A binder for this site has to cover a largely helical patch of aliphatic and aromatic side chains while accommodating the acidic and polar groups scattered around it. The target is a DUF4219 domain-containing protein from Ditrysia, possibly a single domain of it, and the binder is a helical minibinder of 84 residues. All structures and binding effects here come from computation, not experiment.

Target sequence: MLNLLASHATAHAANFEKLEGSSNFHTWKLSLKNILILEGLWDVTEGQNSDVVGQQHALAHICLSVKKELYQYVRNAKSAAAAWNNLSEVFEDRSLYRRVLLLRKLHRVDFTAYSSMNTYIEDVTTLVQQLHDIGRIVEDAEIADILLSGLPS

Starting binder: MSEKIKKQLEELAEFLNAEGDDQKGLILEVYVEFLEKFPKLRDSKEKKRKLIDIIVEKLEEKFPGPEDRPFLEFAKELLEKLAQ

Computed backbone of the complex, before any changes:
């Protein structure tokens, strides 16, 4: 029974997207934390448990959950807590910067810069999705205002 | 939804553009396209209704004059058909 639950957690870890950077940091963080909780590794990752095998398992999960371009942030970590904190320090601040840039882009969309109505709507929708992926929800009224404000006078 | 509704919208927008009301035609086309392409909220009739109400409110704010009433009435009827 307990091994079945661990198998489901491992399968979910294999299916979620690896950390690419600030664009998916919040989604990655939530998903990996939940996996570590289900496997009984969260107290190790918080630094509250020095179990050697648990440290190795938690660190392996963190290392396998990032794209190879990000290995520099985890490859020399001495503990799961260090790896987790290294990634968080780097990408939490970059996520805030990315949020400001995306909001600025979204509020400055200009219909005349697009070749078609379809590409205008697609770009607005994409910017909204990118903001949602980093934890900033754009309300429907705001989207409607953005679409209207981007049209020529 | 139906190709009929889209064709009626396109014909109205072309007419409004020809009469010098190109802004009204463009705005309505953008909102119709948005309603059809915004997939995260289209799985719920309640969310689609709320979005249509928001759009109608924006149109009424943009076009408050009595001369705009026929356009607003047409836009509301078209958007209600798309809510189904």
């Amino acid at each position: 029974m307990l091994n079945l639950l661990a198998s489901h957690a491992t399968a979910h870890a294999a299916n979620f997207e690896k950390l690419e950077g600030s664009s998916n940091f919040h989604t990655w963080k939530l998903s990996l934390k939940n996996i570590l909780i289900l496997e009984g590794l969260w107290d190790v990752t918080e630094g509250q448990n020095s179990d050697v095998v648990g440290q190795q398992h938690a660190l392996a999960h963190i290392c396998l959950s990032v794209k190879k371009e990000l290995y520099q942030y985890v490859r020399n970590a001495k503990s799961a807590a260090a790896a987790w904190n290294n990634l968080s320090e780097v990408f939490e601040d970059r996520s805030l910067y990315r949020r400001v840039l995306l909001l600025r882009k979204l509020h400055r969309v200009d219909f005349t810069a697009y070749s078609s109505m379809n590409t205008y709507i697609e770009d607005v929708t994409t910017l909204v999705q990118q903001l949602h992926d980093i934890g900033r929800i754009v309300e429907d009224a705001e989207i409607a205002d953005i679409l209207l404000s981007g049209l020529p006078s | 939804m139906s190709e009929k509704i889209k064709k009626q919208l396109e014909e109205l927008a072309e007419f409004l553009n020809a009469e010098g009301d190109d802004q009204k035609g463009l705005i309505l086309e953008v909102y119709v396209e948005f309603l059809e392409k915004f997939p995260k909220l289209r799985d719920s009739k309640e969310k689609k209704r709320k979005l249509i109400d928001i759009i109608v409110e924006k149109l009424e704010e943009k076009f408050p004059g009595p001369e705009d009433r026929p356009f607003l009435e047409f836009a509301k009827e078209l958007l209600e058909k798309l809510a189904q």

The binder meets the target mainly through its second helix, with support from the third. Below, residues numbered above 100 belong to the target and all others to the binder. Each variant is compared with its parent, the best design up to that point.

The first variant combines L26V, I27V and K37D, all in helix 2. Leu26 rests on Phe111, Leu151 and Pro152, Ile27 on Leu148 and Leu151, and Lys37 touches Ile121 and hydrogen bonds to Asn118. The variant is a poorer predicted binder and is dropped. It has no reliable pose, but shorter hydrophobic side chains and a new acid near Glu122 are both plausible costs.

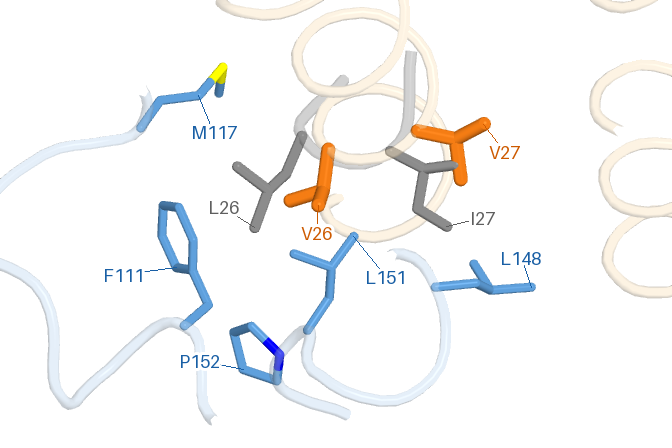
L26V and I27V laid onto the parent's pose near Phe111, Leu148 and Leu151, with old side chains gray, new ones orange and target residues blue. The close-ups each come from a single predicted structure, whose polar contacts are dashed; the text follows the consensus of the predictions, so the two can differ.

V30M replaces a valine lying against Met117, Leu147 and Leu151, and comes with L41R and F74L at positions with no lasting target contact. The set is predicted to improve binding greatly and becomes the parent. Met30 keeps the valine's partners and also reaches Tyr120 and Leu148, while Lys37 gains a salt bridge to Glu122 and Gln23 loses a hydrogen bond to the Pro152 backbone. Fuller hydrophobic packing is a likely reason, though the mutations are not separated.

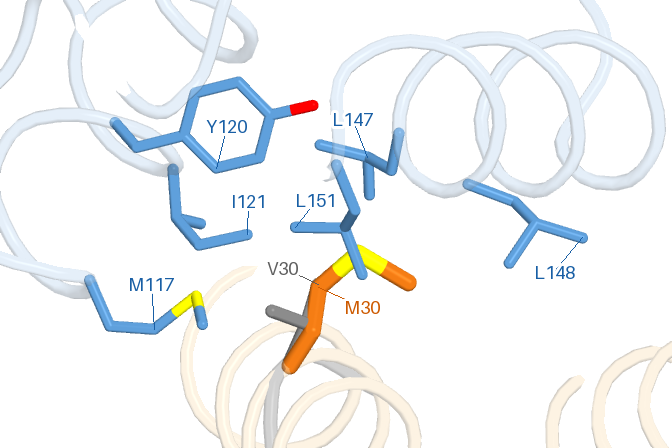
V30M among target residues Met117, Tyr120, Leu147, Leu148 and Leu151.

Y31A removes a tyrosine that sits on Ala144 and hydrogen bonds to its backbone. It is joined by I27V, at the contact with Leu148 and Leu151, and N17G, away from the interface. Predicted binding is much poorer, so the parent stays. Val27 keeps both leucines, but Ala31 no longer engages the target. That loss is the clearest suspect, although glycine may also weaken helix 1.

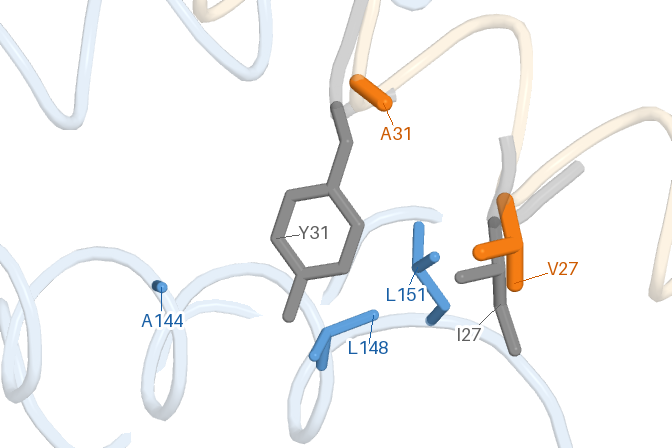
I27V and Y31A beside target residues Ala144, Leu148 and Leu151.

M30V restores valine in the hydrophobic cluster around Leu147, together with P39A, where the proline makes no steady contact. The pair is predicted to impair binding and is discarded. Val30 falls short of Tyr120 and Leu148, supporting the inference that methionine's reach is useful.

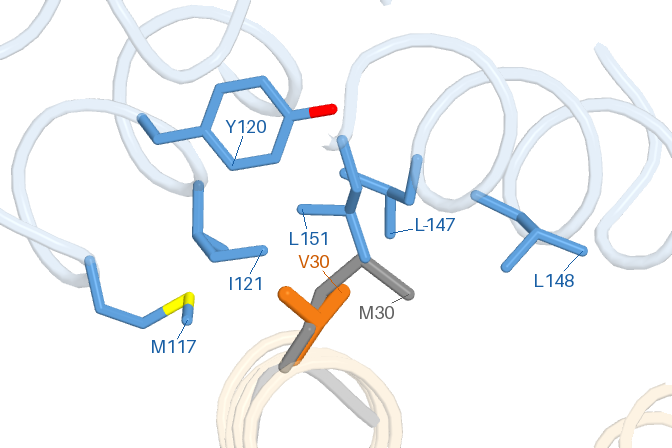
M30V with target residues Tyr120, Leu147, Leu148 and Leu151.

E33N changes a glutamate lying on Met117 and Ile121, while P39G replaces that same proline. This is a better predicted binder, and both mutations carry forward. Asn33 keeps the same partners and Lys37 picks up Thr125, but the Met30 contact with Tyr120 and the Lys37 bond to Asn118 lapse. The contacts do not explain the gain; removing a charge beside hydrophobic residues or a proline from a helix might.

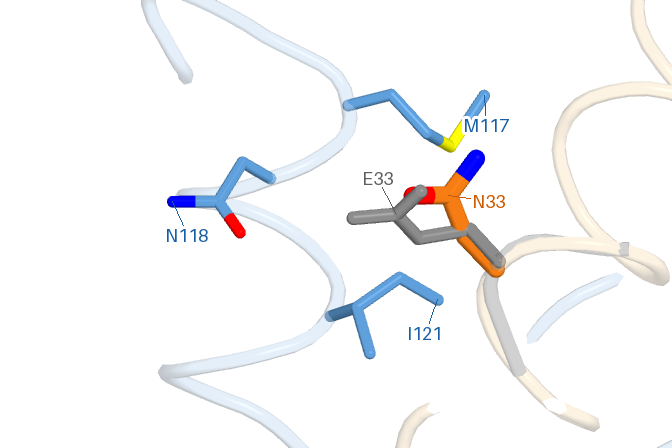
E33N next to target residues Met117, Asn118 and Ile121.

M30R and N33Y alter the neighbors that share Met117, with Met30 also touching Leu147, Leu148 and Leu151, and Asn33 touching Ile121. Together they are predicted to impair binding severely, and neither is kept. No dependable pose emerges. Burying arginine's charge among leucines would be costly, and the tyrosine could add crowding.

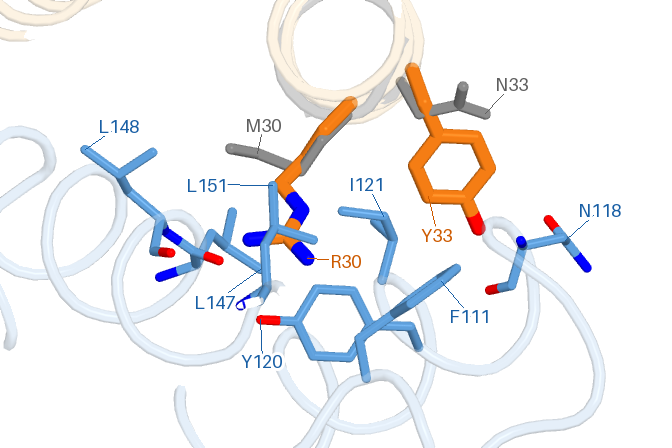
M30R and N33Y laid onto the parent's pose, near Tyr120, Ile121, Leu147 and Leu151.

Y31L, F34L and I54F all lie around Ala144. Tyr31 bonds to its backbone, Phe34 covers it along with Ile143 and Leu147, and Ile54 in helix 3 touches nearby Asp140 and Ala141. The result is a far poorer predicted binder, leaving the parent unchanged. Leu31 loses steady contact and Leu34 loses Ile143. Phe54 spreads onto Ala144 and Asp145, perhaps displacing Lys58, which stops packing on them. Binder Asp43 also comes near Asp140, so there are several possible costs.

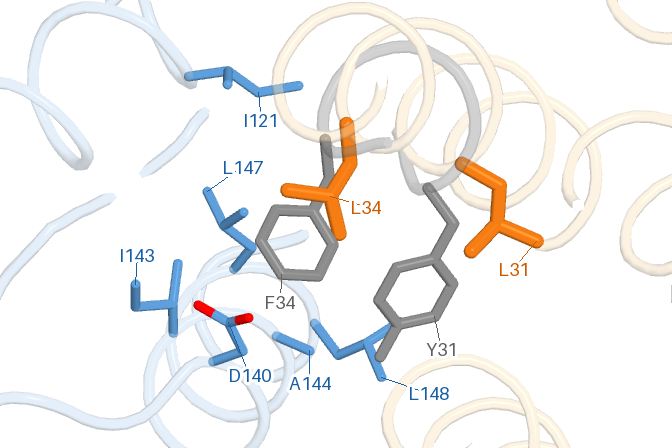
F34L and Y31L with target residues Ile143, Ala144, Leu147 and Leu148.

K37M replaces a lysine that lies along Ile121 and Thr125 and pairs with Glu122. Its companion, L51M, changes a leucine resting on Asp140. Predicted binding worsens, and the variant is set aside. Both methionines still touch the target, but Met37 cannot form the salt bridge, which suggests that the charge contributes something packing cannot replace.

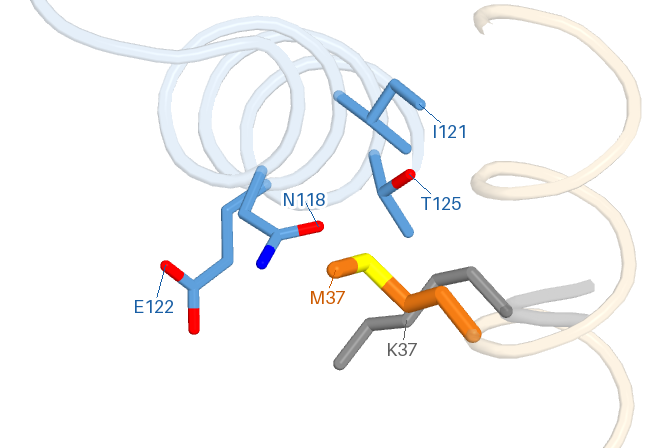
K37M alongside target residues Ile121, Glu122 and Thr125.

L51M appears again with R42L, in the loop after helix 2. In the parent, Leu51 touches Asp140 and Arg42 forms a salt bridge to it. These mutations are predicted to impair binding and are not adopted. Leu42 has no steady partner and Met51 only grazes the aspartate. The missing charge pair may be responsible, but L51M, shared with the previous variant, could contribute to both results.

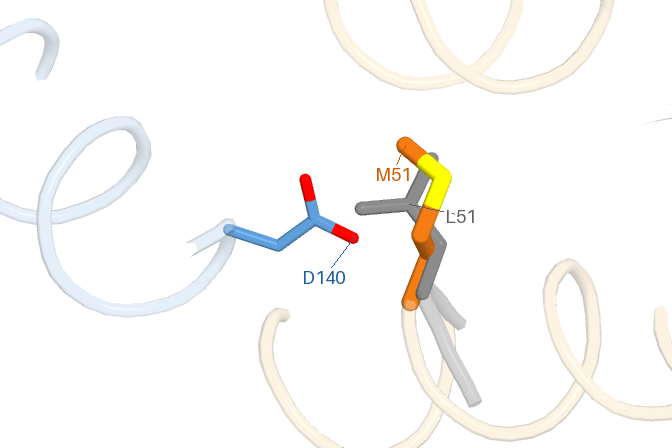
L51M beside target residue Asp140.

F34M exchanges the ring over Ile143, Ala144 and Leu147 for a flexible chain, and I52M changes a helix 3 residue that has no regular target contact. The pair is predicted to improve binding and gives a new parent. Met34 holds the same partners, while Lys37 now packs against Glu122 as well as pairing with it. Methionine may fit this surface more easily, but the contacts change little and an indirect effect of I52M is possible.

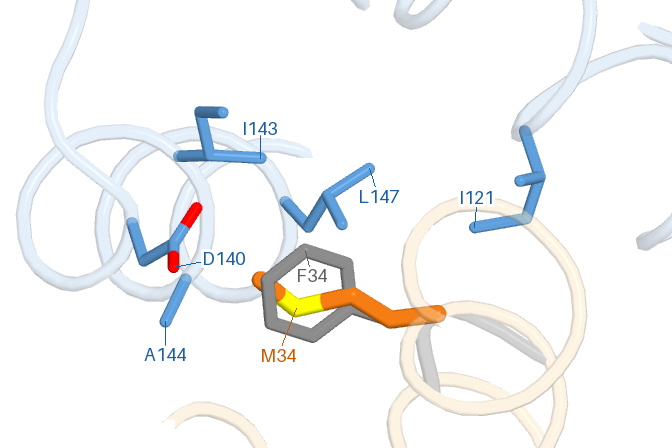
F34M over target residues Ile143, Ala144 and Leu147.

Q23Y and R42Y put tyrosines at opposite ends of helix 2. In this parent Gln23 again hydrogen bonds to the Pro152 backbone, and Arg42 pairs with Asp140. The variant is a poorer predicted binder and goes no further. Tyr23 lies on Pro152 and Ser153 without the backbone bond, and Tyr42 offers Asp140 only a neutral hydrogen bond. The rings apparently do not repay the polar interactions given up.

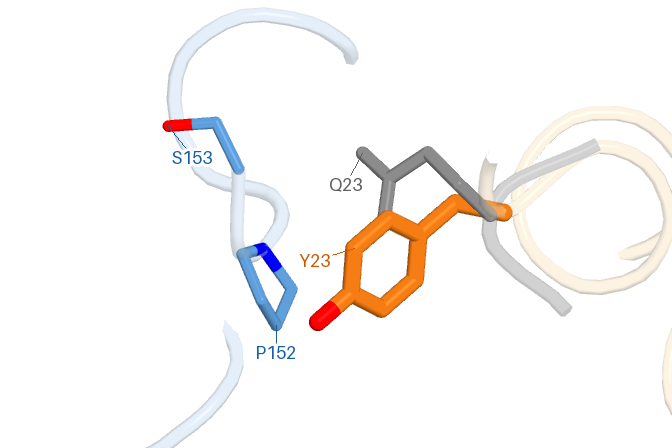
Q23Y next to target residues Pro152 and Ser153.

Q23S shortens that glutamine, alongside I54N and K58M in helix 3. Ile54 touches Asp140 and Ala141, while Lys58 lies across Ala141 and Ala144 and forms a salt bridge with Asp145. Predicted binding falls sharply, and the parent is retained. The pose is uncertain, so the cause is too, but the variant gives up hydrogen-bonding reach, a hydrophobic side chain and a charge pair at once.

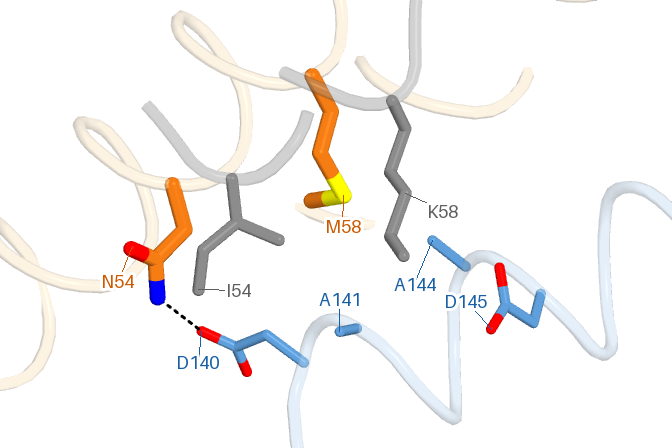
K58M and I54N near target residues Asp140, Ala141, Ala144 and Asp145.

M30F puts a ring where methionine meets Met117, Tyr120, Leu147, Leu148 and Leu151, and L51I changes the branching of the residue on Asp140. This combination is predicted to impair binding heavily and is rejected. The binder cannot be placed with confidence. A rigid ring may not fit where methionine does, though isoleucine could also disturb helix 3.

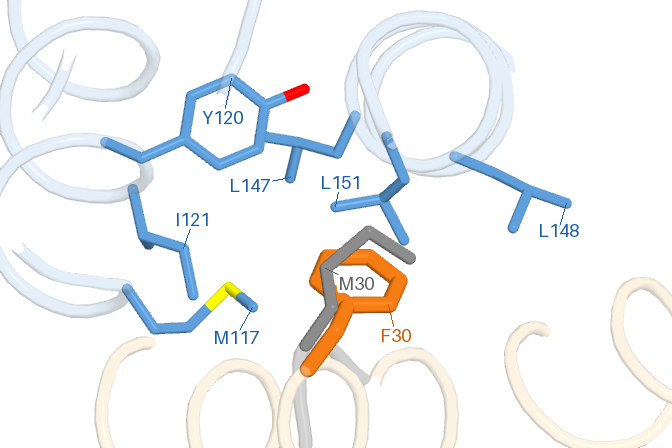
M30F among target residues Met117, Tyr120, Leu147 and Leu151.

M30F is then paired with Y31I, which replaces the tyrosine bonded to the Ala144 backbone. It too is a much poorer predicted binder and is not kept. The pose shifts, Phe30 misses Tyr120 and Leu151, Ile31 has no steady contact, and Gln23, Leu26 and Ile27 each lose interactions. The ring may pry this end of the helix away while the loss of tyrosine removes an anchor.

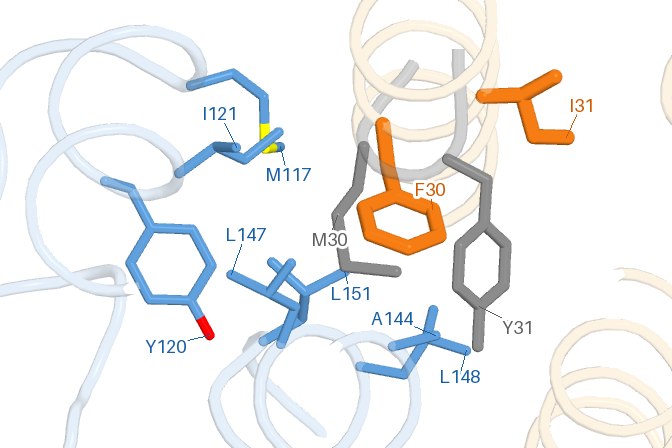
M30F and Y31I with target residues Tyr120, Ala144, Leu148 and Leu151.

F38R replaces a phenylalanine covering Thr125, Val128 and Ile143, while D22E lengthens an acid with no steady target contact. The predicted result is much poorer binding, and the parent stands. Arg38 forms a salt bridge with Asp140 and still touches Ile143, but leaves Thr125 and Val128. A new charge pair seems a poor trade for covering this patch.

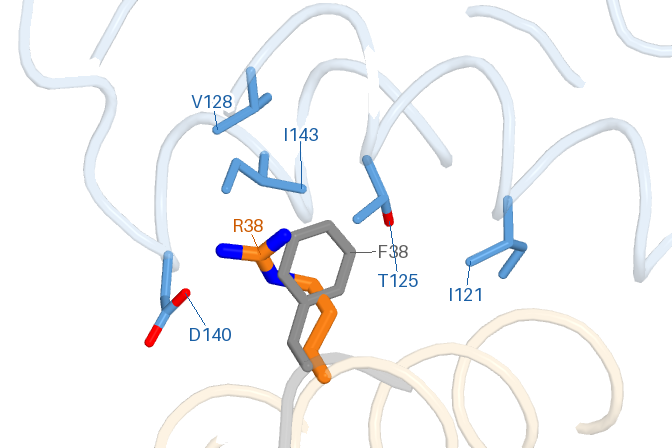
F38R near target residues Thr125, Val128, Asp140 and Ile143.

F38W enlarges the same ring, and I54E puts an acid in place of the isoleucine on Asp140 and Ala141. The pair is predicted to impair binding greatly and is dropped. No convincing pose is found. Tryptophan may be too large, glutamate may repel Asp140, or both.

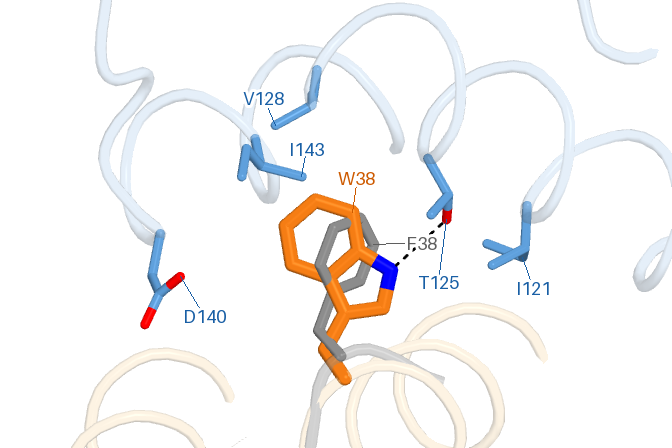
F38W with target residues Thr125, Val128 and Ile143.

M34I, R41L and L51I come together. Met34 covers Ile143, Ala144 and Leu147, Arg41 by now hydrogen bonds to Gln129, and Leu51 rests on Asp140. The variant is a far poorer predicted binder and is discarded. Its pose is unresolved, as with the earlier L51I variant. Branching next to the backbone may suit neither position 34 nor 51, and leucine cannot supply arginine's hydrogen bond.

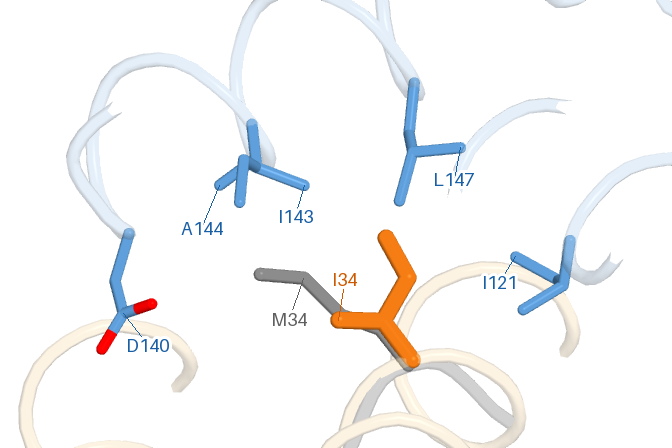
M34I laid onto the parent's pose, near Ile143, Ala144 and Leu147.

L26W and M34W introduce tryptophans where Leu26 touches Phe111, Leu151 and Pro152, and where Met34 covers Ile143, Ala144 and Leu147. They are predicted to impair binding strongly, so the parent remains. Trp26 keeps only Phe111. Trp34 adds Ile121 and Asp140, but Phe38 loses Ile143 and Arg42 loses its salt bridge, suggesting that the extra bulk displaces useful neighbors.

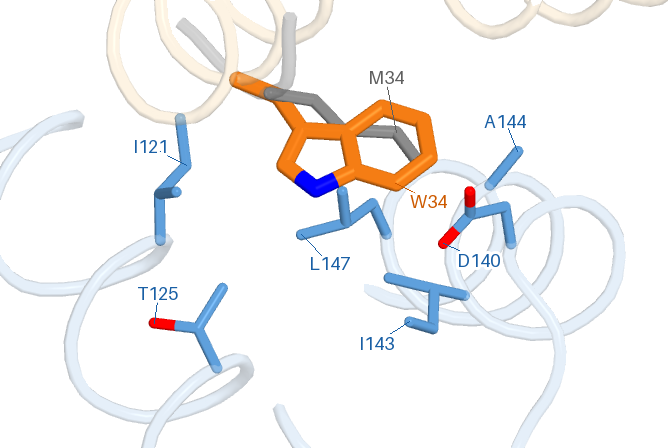
M34W among target residues Ile121, Asp140, Ile143 and Leu147.

The best design overall carries V30M, E33N, F34M, P39G, L41R, I52M and F74L. It is a far better predicted binder than the starting design, and its interface is modelled with confidence.

Final binder: MSEKIKKQLEELAEFLNAEGDDQKGLILEMYVNMLEKFGKRRDSKEKKRKLMDIIVEKLEEKFPGPEDRPFLELAKELLEKLAQ

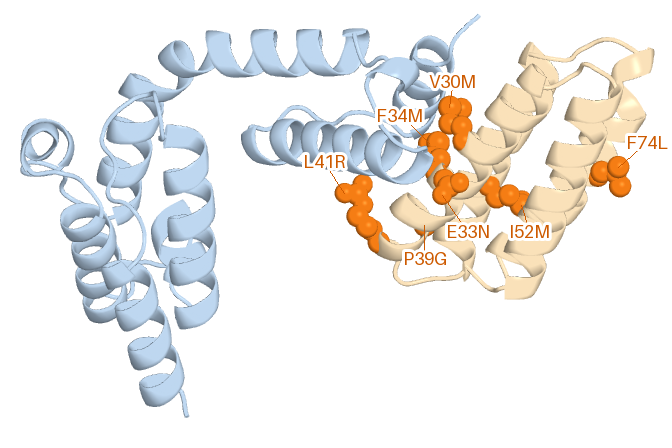
The final complex, with the target pale blue, the binder pale orange and side chains that differ from the start shown as orange spheres.

Every variant combines mutations, so preferences at single positions remain inferences. The predictions favor a hydrophobic stripe along binder helix 2, with flexible methionines at position 30, between Met117 and the target's leucines, and position 34, over Ile143, Ala144 and Leu147. Leu26 and Ile27 cover the Leu151 end, and Phe38 covers Thr125, Val128 and Ile143. Position 31 appears to need tyrosine, since alanine, leucine and isoleucine all lose the contact and backbone bond with Ala144.

Around this stripe, the predictions favor long basic side chains facing the target's acids: Lys37 with Glu122, Arg42 with Asp140 and Lys58 with Asp145. Gln23 and Arg41 supply hydrogen bonds, neutral Asn33 sits well beside Ile121, and Leu51 and Ile54 are best left as they are. They disfavor charges within the hydrophobic stripe, acids facing the target's acids, the loss of existing salt bridges, shortened hydrophobic side chains, and bulkier rings at positions 26, 30, 34 and 38.